A phenylalanine sits in a loop of our target, a hemerythrin-like domain-containing protein from Pleosporales, offering its ring beside a helix rich in nonpolar side chains.

The target reads: MMPVATRNADGSWPLMETPSAKKDVSTHPAHHIANEMSFAHNAMIRGLNALYLQSPHIPPSTHLASDFLFFAASWSAWVLHHHILEETQMFPGFESVPGVPEGFLQGNVEQHHAFSAGLEEFNEWVRTTGRDAYDGIELRRLIDKFADPLYEHLNAEIPTLWALDCVSATHSAQLLQVYKDCEKEAAKQDPFVVPPMVMGLCDATFQGGNDWPRMPFGAAWVIYWVLGWRHRGAWRFLPSDGYRRPRALAFLGKK

The starting minibinder reads: MDDDDLADAFRAVIRMLDKMLEKANKNYDPGDKKARKAIKQLKEFKDFLEEVLPNIEDYVRKQRQ

Modelled complex:
């Protein structure tokens, strides 16, 4: 088993270094894809940290607990869907491109096995637990069942995606098409949940900066004020504002 | 606002943007960088609304089943 990356002193998981911070990502579609995926994976890690750090400070039997459980359910469902989409569409699609060895992504599929049962158990618990039964210590315990193998997987996938640069220039556009088709499929998720949550999970300022996900002028306003309004109480826990600018977590204790 | 009203609002804004883009494309100077940028921004925003609208419609449909 590979050693687990050292967690921060507060128990949170460190963000991964993104390829674009140190490398040109524009010469091969595999490099672009790995870089884009690193931004998505960092957003997942930021959500994990927001849940882990805040959960002990949320009082049971409150609307705040209901909203926190909804945030936890939304985050875990998003992460589960991401990995299901990888197994059912993205990885098979990449392996169908000429030049990609059979089973190239099988190690990443096996890594999914290490965390998926724990993440499914977490999702079920947060979906079925009422605010009166909220227990932030239990929530952390459930996170600890899946988070280290999830974190290891999120880190390990990026170099593997980068190594899809084994595909020659003749076929490399097919990699990009597979990725774009998966983005279209991911966009079909609940419009009142996934866009407002993901924007609030992103950090546009991390390392060399980024514009992921790319938002047309005006779209961030619609996502925040229109689509995000329905579940607005749940977005109080997010580590960024609606424009992907990082902010302090609101519920870190002291009371 | 109910979700049918939200979908109707999206359709209305999309129709308005279509009319604005049609008029702008008929009359714009291709050498005008500000006009090109504005047209591109309007088109990208319209495309965003068109991408979201079916998801709202699917949500509404699923809530009625």
């Amino acid at each position: 088993m590979m050693p687990v990356a050292t967690r921060n002193a507060d128990g949170s998981w460190p963000l991964m270094e993104t390829p674009s911070a140190k490398k040109d990502v524009s010469t091969h579609p595999a490099h672009h894809i790995a870089n884009e995926m690193s931004f998505a994976h960092n957003a997942m890690i930021r959500g994990l940290n927001a849940l882990y750090l805040q959960s002990p400070h949320i009082p049971p039997s409150t609307h705040l607990a209901s909203d926190f459980l909804f945030f936890a359910a939304s985050w875990s469902a998003w992460v589960l869907h991401h990995h299901i989409l990888e197994e059912t569409q993205m990885f098979p699609g990449f392996e169908s491109v000429p030049g990609v060895p059979e089973g190239f992504l099988q190690g990443n599929v096996e890594q999914h096995h290490a965390f998926s049962a724990g993440l499914e158990e977490f999702n079920e618990w947060v979906r079925t637990t009422g605010r009166d039964a909220y227990d932030g210590i239990e929530l952390r315990r459930l996170i600890d069942k899946f988070a280290d193998p999830l974190y290891e997987h999120l880190n390990a996938e990026i170099p593997t995606l980068w190594a899809l640069d084994c595909v020659s220039a003749t076929h490399s556009a097919q990699l990009l098409q597979v990725y774009k088709d998966c983005e279209k499929e991911a966009a079909k998720q609940d419009p009142f949940v996934v866009p407002p949550m993901v924007m609030g999970l992103c950090d546009a300022t991390f390392q060399g900066g980024n514009d992921w996900p790319r938002m047309p002028f005006g779209a961030a306003w619609v996502i925040y004020w229109v689509l995000g309004w329905r579940h607005r109480g749940a977005w109080r826990f997010l580590p960024s504002d609606g424009y992907r600018r990082p902010r302090a977590l609101a519920f870190l204790g002291k009371k | 606002m109910d979700d049918d009203d939200l979908a109707d609002a999206f359709r209305a804004v999309i129709r308005m943007l279509d009319k604005m883009l049609e008029k702008a494309n008929k009359n714009y100077d291709p050498g005008d960088k500000k006009a090109r940028k504005a047209i591109k921004q309007l088109k990208e925003f319209k495309d965003f609304l068109e991408e979201v609208l079916p998801n709202i419609e699917d949500y509404v449909r699923k809530q009625r089943q």

That phenylalanine is Phe192. The binder meets the site mainly through its second helix, and every substitution is in the binder. All structures and effects on binding here come from computation rather than experiment.

Problem: Does binding get worse or better with isoleucine 56 to valine?

Solution: Much worse, most likely. Ile56 rests against the target's Phe192, and with valine the binder cannot be placed reliably. Valine is only one carbon smaller, which suggests that reach matters here. The starting design remains the running best.

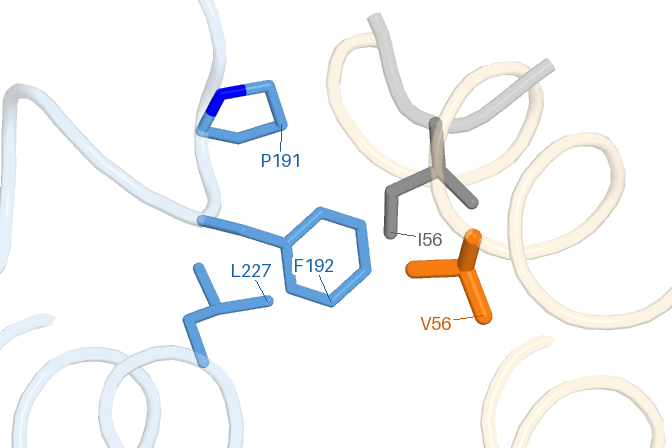
Isoleucine 56 to valine, with the old side chain gray, the new one orange, and target residues Pro191, Phe192 and Leu227 blue. The close-ups each come from a single predicted structure, whose polar contacts are dashed; the text follows the consensus of the predictions, so the two can differ.

Problem: Is a variant with phenylalanine 45 to histidine and phenylalanine 48 to leucine worth pursuing?

Solution: No, it is predicted to bind far worse. Phe45 covers the target's Gly218 and Val222, while Phe48 covers Ala219, Val222 and Ile223. A polar ring and a smaller side chain yield no dependable arrangement on this nonpolar patch, though we cannot divide the blame.

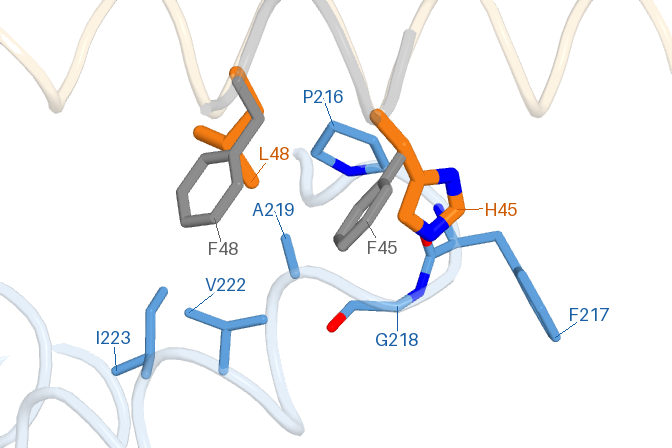
Phenylalanine 45 to histidine and phenylalanine 48 to leucine, laid onto the earlier pose near target Gly218, Ala219, Val222 and Ile223.

Problem: Any binding penalty from glutamine 41 to isoleucine with phenylalanine 48 to leucine?

Solution: Yes, a large predicted penalty. Gln41 lies against the target's Phe217, but the variant has no trustworthy placement. Leucine at 48 is shared with the previous variant, making it a suspect, although neither isolates it.

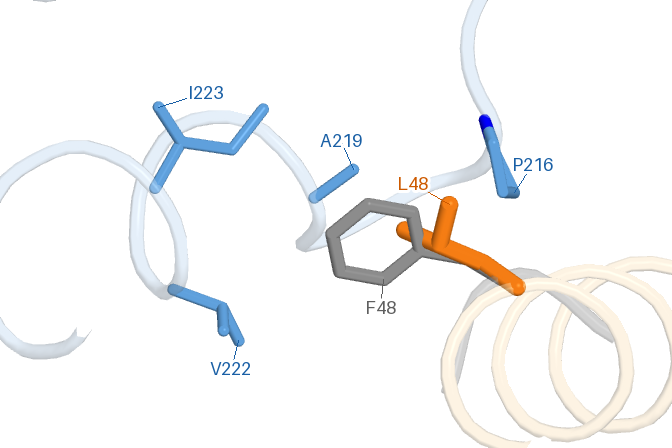
Phenylalanine 48 to leucine, beside target Pro216, Ala219, Val222 and Ile223.

Problem: If the binder carries glutamate 44 to arginine and tyrosine 59 to histidine, does binding strengthen?

Solution: No, it is expected to weaken sharply. Arginine keeps contact with the target's Pro216 but loses glutamate's salt bridge to Arg214, whose charge it now shares. Histidine still meets the target's Phe192 but gives up Asp190 and Arg230, including a hydrogen bond to the latter. Either substitution could be responsible.

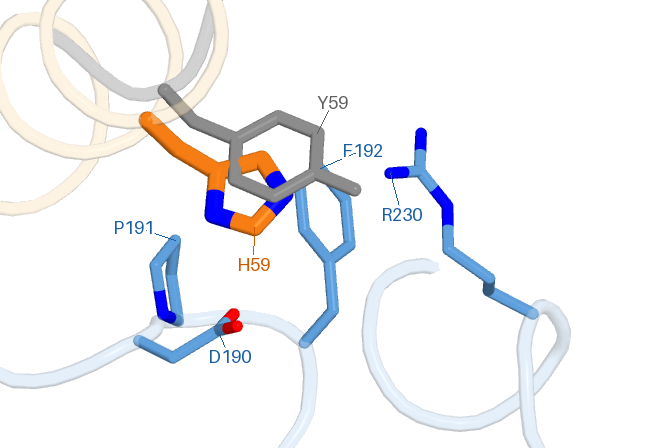
Tyrosine 59 to histidine, beside target Asp190, Phe192 and Arg230.

Problem: Is binding worse or better with glutamate 44 to aspartate and aspartate 47 to glutamate?

Solution: Better, by prediction, and both substitutions enter the running best. The shorter Asp44 loses the salt bridge to the target's Arg214 and only grazes Pro216. Position 47 makes no lasting contact either way, so the contacts do not explain the gain.

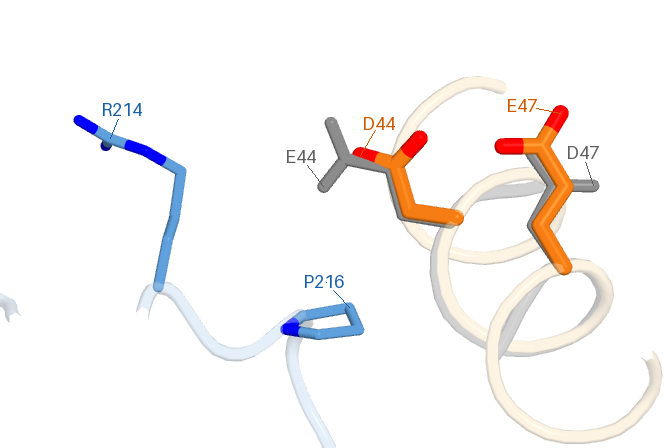
Glutamate 44 to aspartate and aspartate 47 to glutamate, with target Arg214 and Pro216.

Problem: Is phenylalanine 45 to leucine worth pursuing?

Solution: No, its modelled binding is far worse. Without the ring over the target's Gly218 and Val222, no convincing complex emerges. Glycine leaves backbone exposed, and a flat ring probably covers that surface better than a branched chain does.

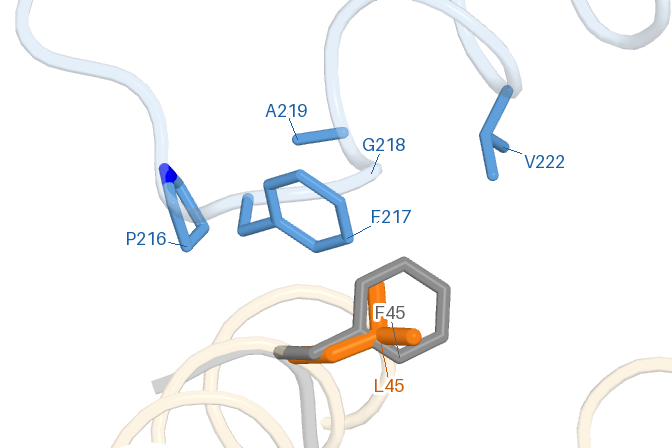
Phenylalanine 45 to leucine, beside target Gly218, Ala219 and Val222.

Problem: Any penalty from methionine 20 to lysine with tyrosine 59 to arginine?

Solution: Yes, predicted binding suffers. Arg59 forms a salt bridge with the target's Asp190 and meets Pro191 and Phe192, but loses Arg230. Elsewhere, binder Phe48 gains target Met215, while binder Leu6 and Ile56 lose Val226 and Phe192, respectively. Position 20 stays off the interface, though lysine might disturb the binder's fold. A new salt bridge guarantees nothing.

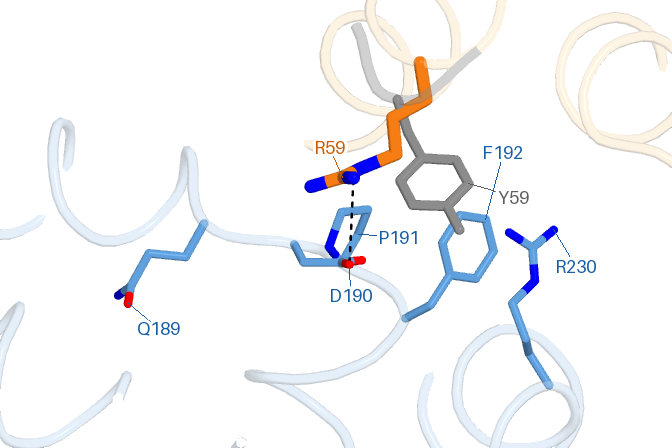
Tyrosine 59 to arginine, beside target Asp190, Pro191, Phe192 and Arg230.

Problem: If the binder carries leucine 42 to methionine, does it bind more strongly?

Solution: No, computed binding stays about the same. Neither side chain steadily engages the target, and both are nonpolar and similar in size. We keep leucine.

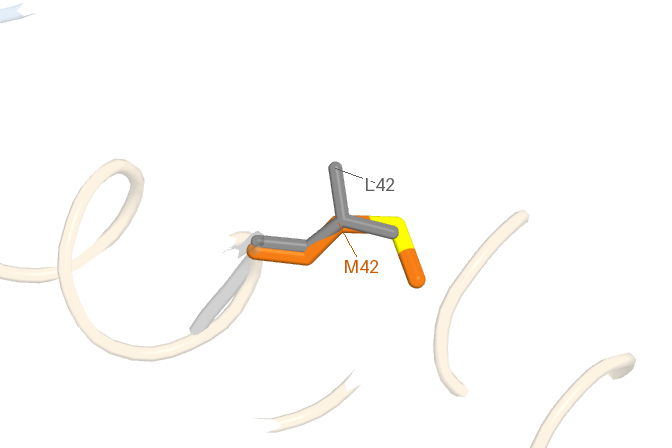
Leucine 42 to methionine, with no target residue close enough to draw.

Problem: Can you tell me which way binding moves with phenylalanine 48 to alanine?

Solution: Steeply down, most likely. In the running best, Phe48 spans the target's Pro216, Ala219, Val222 and Ile223; with alanine, the binder's position becomes uncertain. This substitution stands alone, so we can infer that a methyl group cannot replace the ring's broad packing.

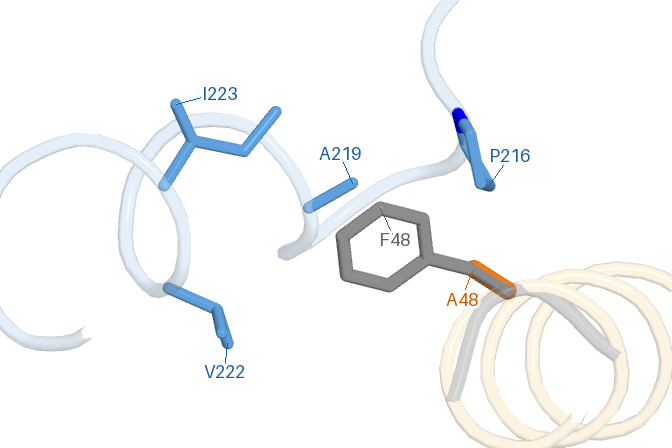
Phenylalanine 48 to alanine, laid onto the earlier pose near target Pro216, Ala219, Val222 and Ile223.

Problem: Is aspartate 44 to glutamine worth taking further?

Solution: No, it is predicted to bind worse. Both residues merely brush the target's Pro216, and binder Phe48 even gains Met215, so the contacts offer little explanation. A short acidic side chain may simply suit this position.

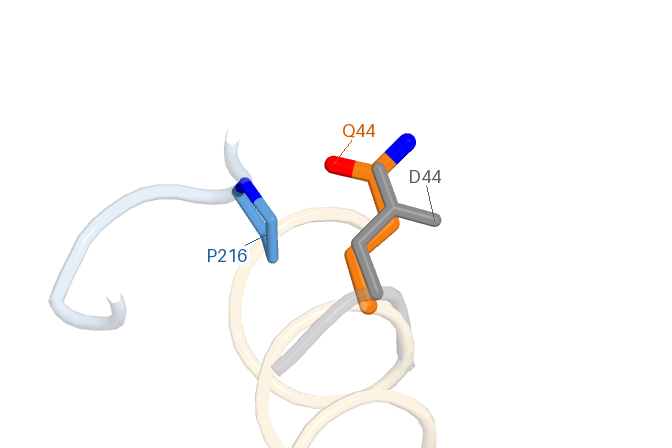
Aspartate 44 to glutamine, beside target Pro216.

Problem: Any binding penalty from asparagine 55 to leucine?

Solution: None; the prediction is a bonus, and Leu55 joins the running best. It gives up a hydrogen bond to the backbone of the target's Ala187 but stays against Lys188 and Pro191. Proline's ring and lysine's hydrocarbon stem plausibly favor a nonpolar partner. Other binder contacts shift too: Asp44 settles onto Pro216, Phe48 trades Pro216 for Met215, and Ile56 leaves Phe192.

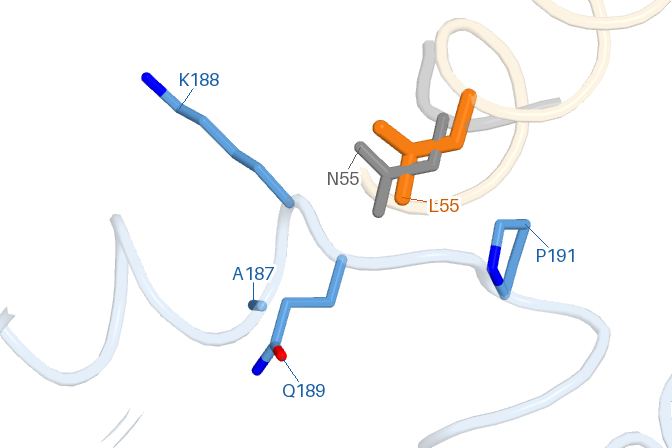
Asparagine 55 to leucine, beside target Ala187, Lys188 and Pro191.

Problem: If the binder carries phenylalanine 45 to methionine, does binding get stronger?

Solution: No, it is expected to weaken greatly. Methionine keeps the target's Gly218 and picks up Ala219 but misses Val222, while binder Phe48 regains Pro216. A flexible chain seems a poor replacement for the rigid ring.

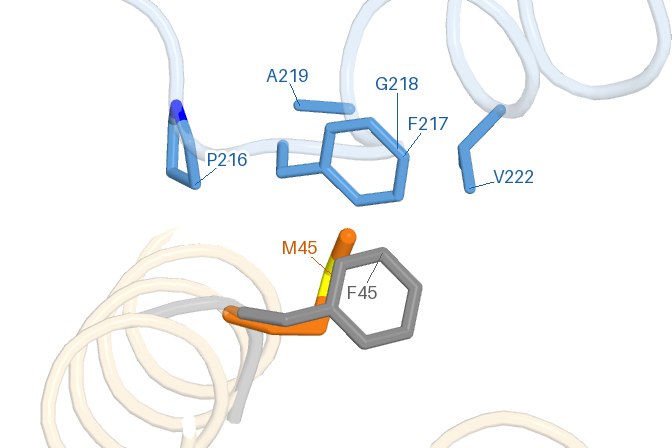
Phenylalanine 45 to methionine, beside target Gly218, Ala219 and Val222.

Problem: With Leu55 in place, does phenylalanine 45 to leucine make binding worse or better?

Solution: Far worse, most likely. Leucine only skims the target from Pro216 to Ala219 and, like methionine, loses Val222. Being nonpolar is apparently not enough.

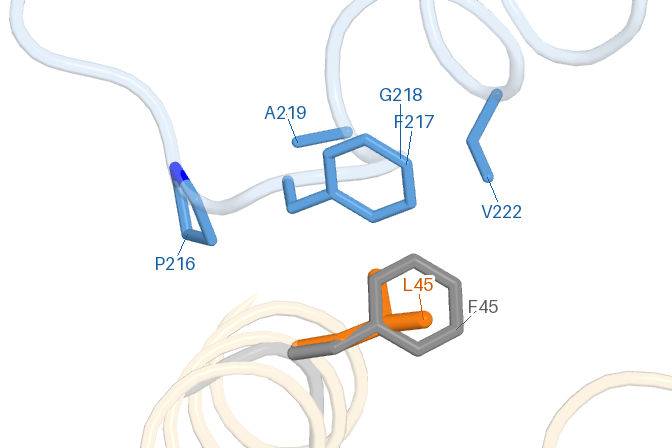
Phenylalanine 45 to leucine, with target Pro216 through Ala219 and Val222.

Problem: Is leucine 55 to arginine worth pursuing?

Solution: No, modelled binding is worse. Arginine touches the same target residues, Lys188 and Pro191, so the cause may be chemical: it brings positive charge near a lysine and is much more polar than leucine.

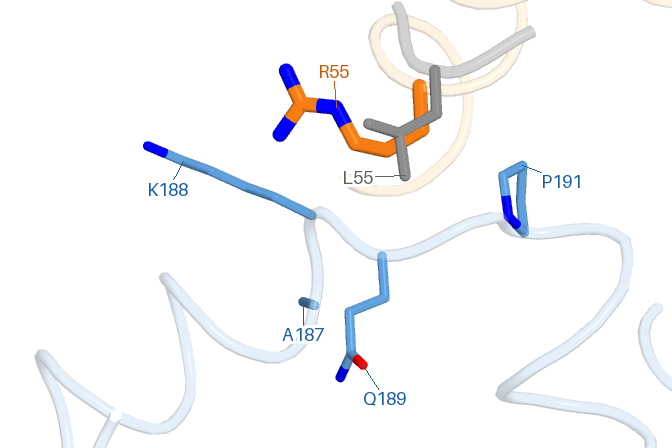
Leucine 55 to arginine, beside target Lys188 and Pro191.

Problem: Any penalty from tyrosine 59 to valine?

Solution: None; predicted binding improves, and Val59 enters the running best. By this stage, tyrosine hydrogen-bonds to the target's Asp190 and also lies against Pro191 and Phe192. Valine keeps only Phe192, but binder Ile56 returns to that ring. Perhaps a compact nonpolar residue lets the helix settle more snugly there.

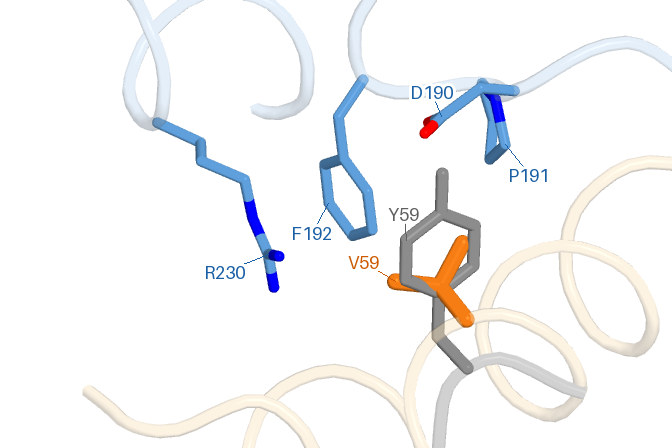
Tyrosine 59 to valine, beside target Asp190, Pro191 and Phe192.

Problem: If this Val59 binder carries phenylalanine 45 to leucine, does binding strengthen?

Solution: No, it weakens in the prediction. Packing against the target's Gly218 and Val222 again gives way to glancing contact along Pro216 to Ala219. The loss is smaller than before, but the preference for phenylalanine holds across three backgrounds.

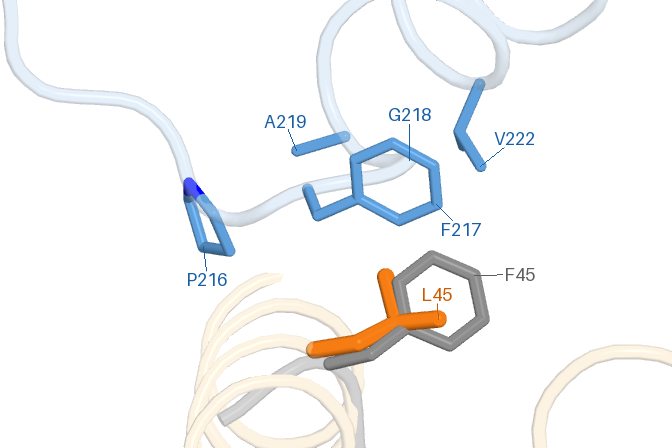
Phenylalanine 45 to leucine, near target Pro216 through Ala219 and Val222.

Problem: Does binding get worse or better with asparagine 25 to glutamate?

Solution: Most likely neither. This position in the binder's first helix has no persistent contact with the target before or after, so the added charge probably goes unfelt. The running best is unchanged.

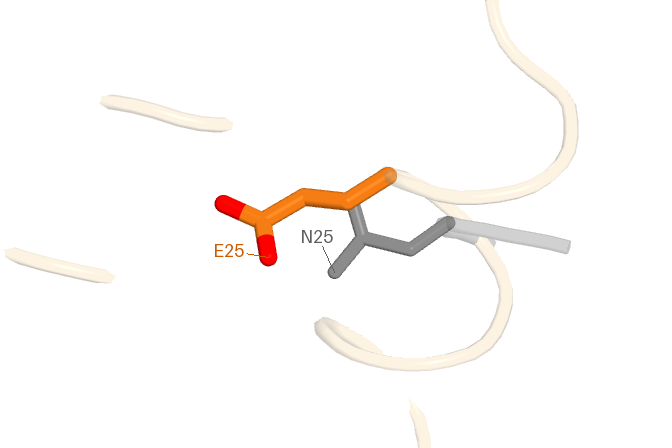
Asparagine 25 to glutamate, with no target residue close enough to draw.

The overall best combines glutamate 44 to aspartate, aspartate 47 to glutamate, asparagine 55 to leucine and tyrosine 59 to valine. It is predicted to bind far better than the start, with a confidently modelled interface.

Its sequence is: MDDDDLADAFRAVIRMLDKMLEKANKNYDPGDKKARKAIKQLKDFKEFLEEVLPLIEDVVRKQRQ

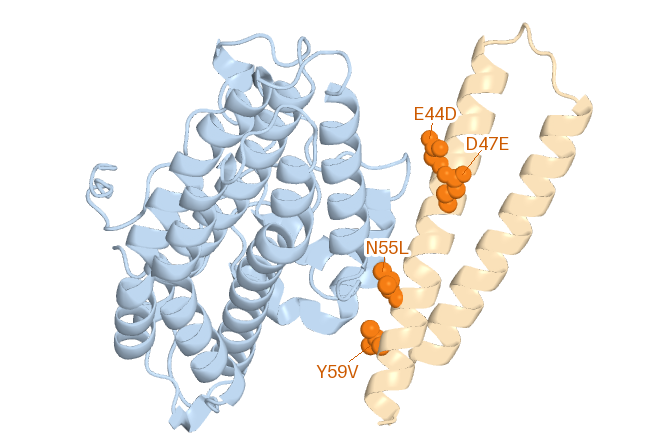
The final complex, with the target pale blue, the binder pale orange, and side chains that differ from the start as orange spheres.

So what does this target want? The predictions favor phenylalanines at binder positions 45 and 48, covering the target's Gly218, Ala219, Val222 and Ile223. Around the target's Phe192 they favor nonpolar packing, supplied by Leu6, Ile56 and a compact Val59, with Leu55 against nearby Lys188 and Pro191. Aspartate is the preferred choice at 44, alongside glutamate at 47, for reasons the contacts leave open. Binder Asp3, Gln41 and Val52 complete the interface at target Arg230, Phe217 and Leu227, respectively, though none is tested alone.

The predictions argue against replacing either phenylalanine with a smaller or more flexible side chain, shortening Ile56, or putting arginine at 55. They also caution against protecting every polar contact, since each improvement here gives up a salt bridge or hydrogen bond while keeping both phenylalanines in place.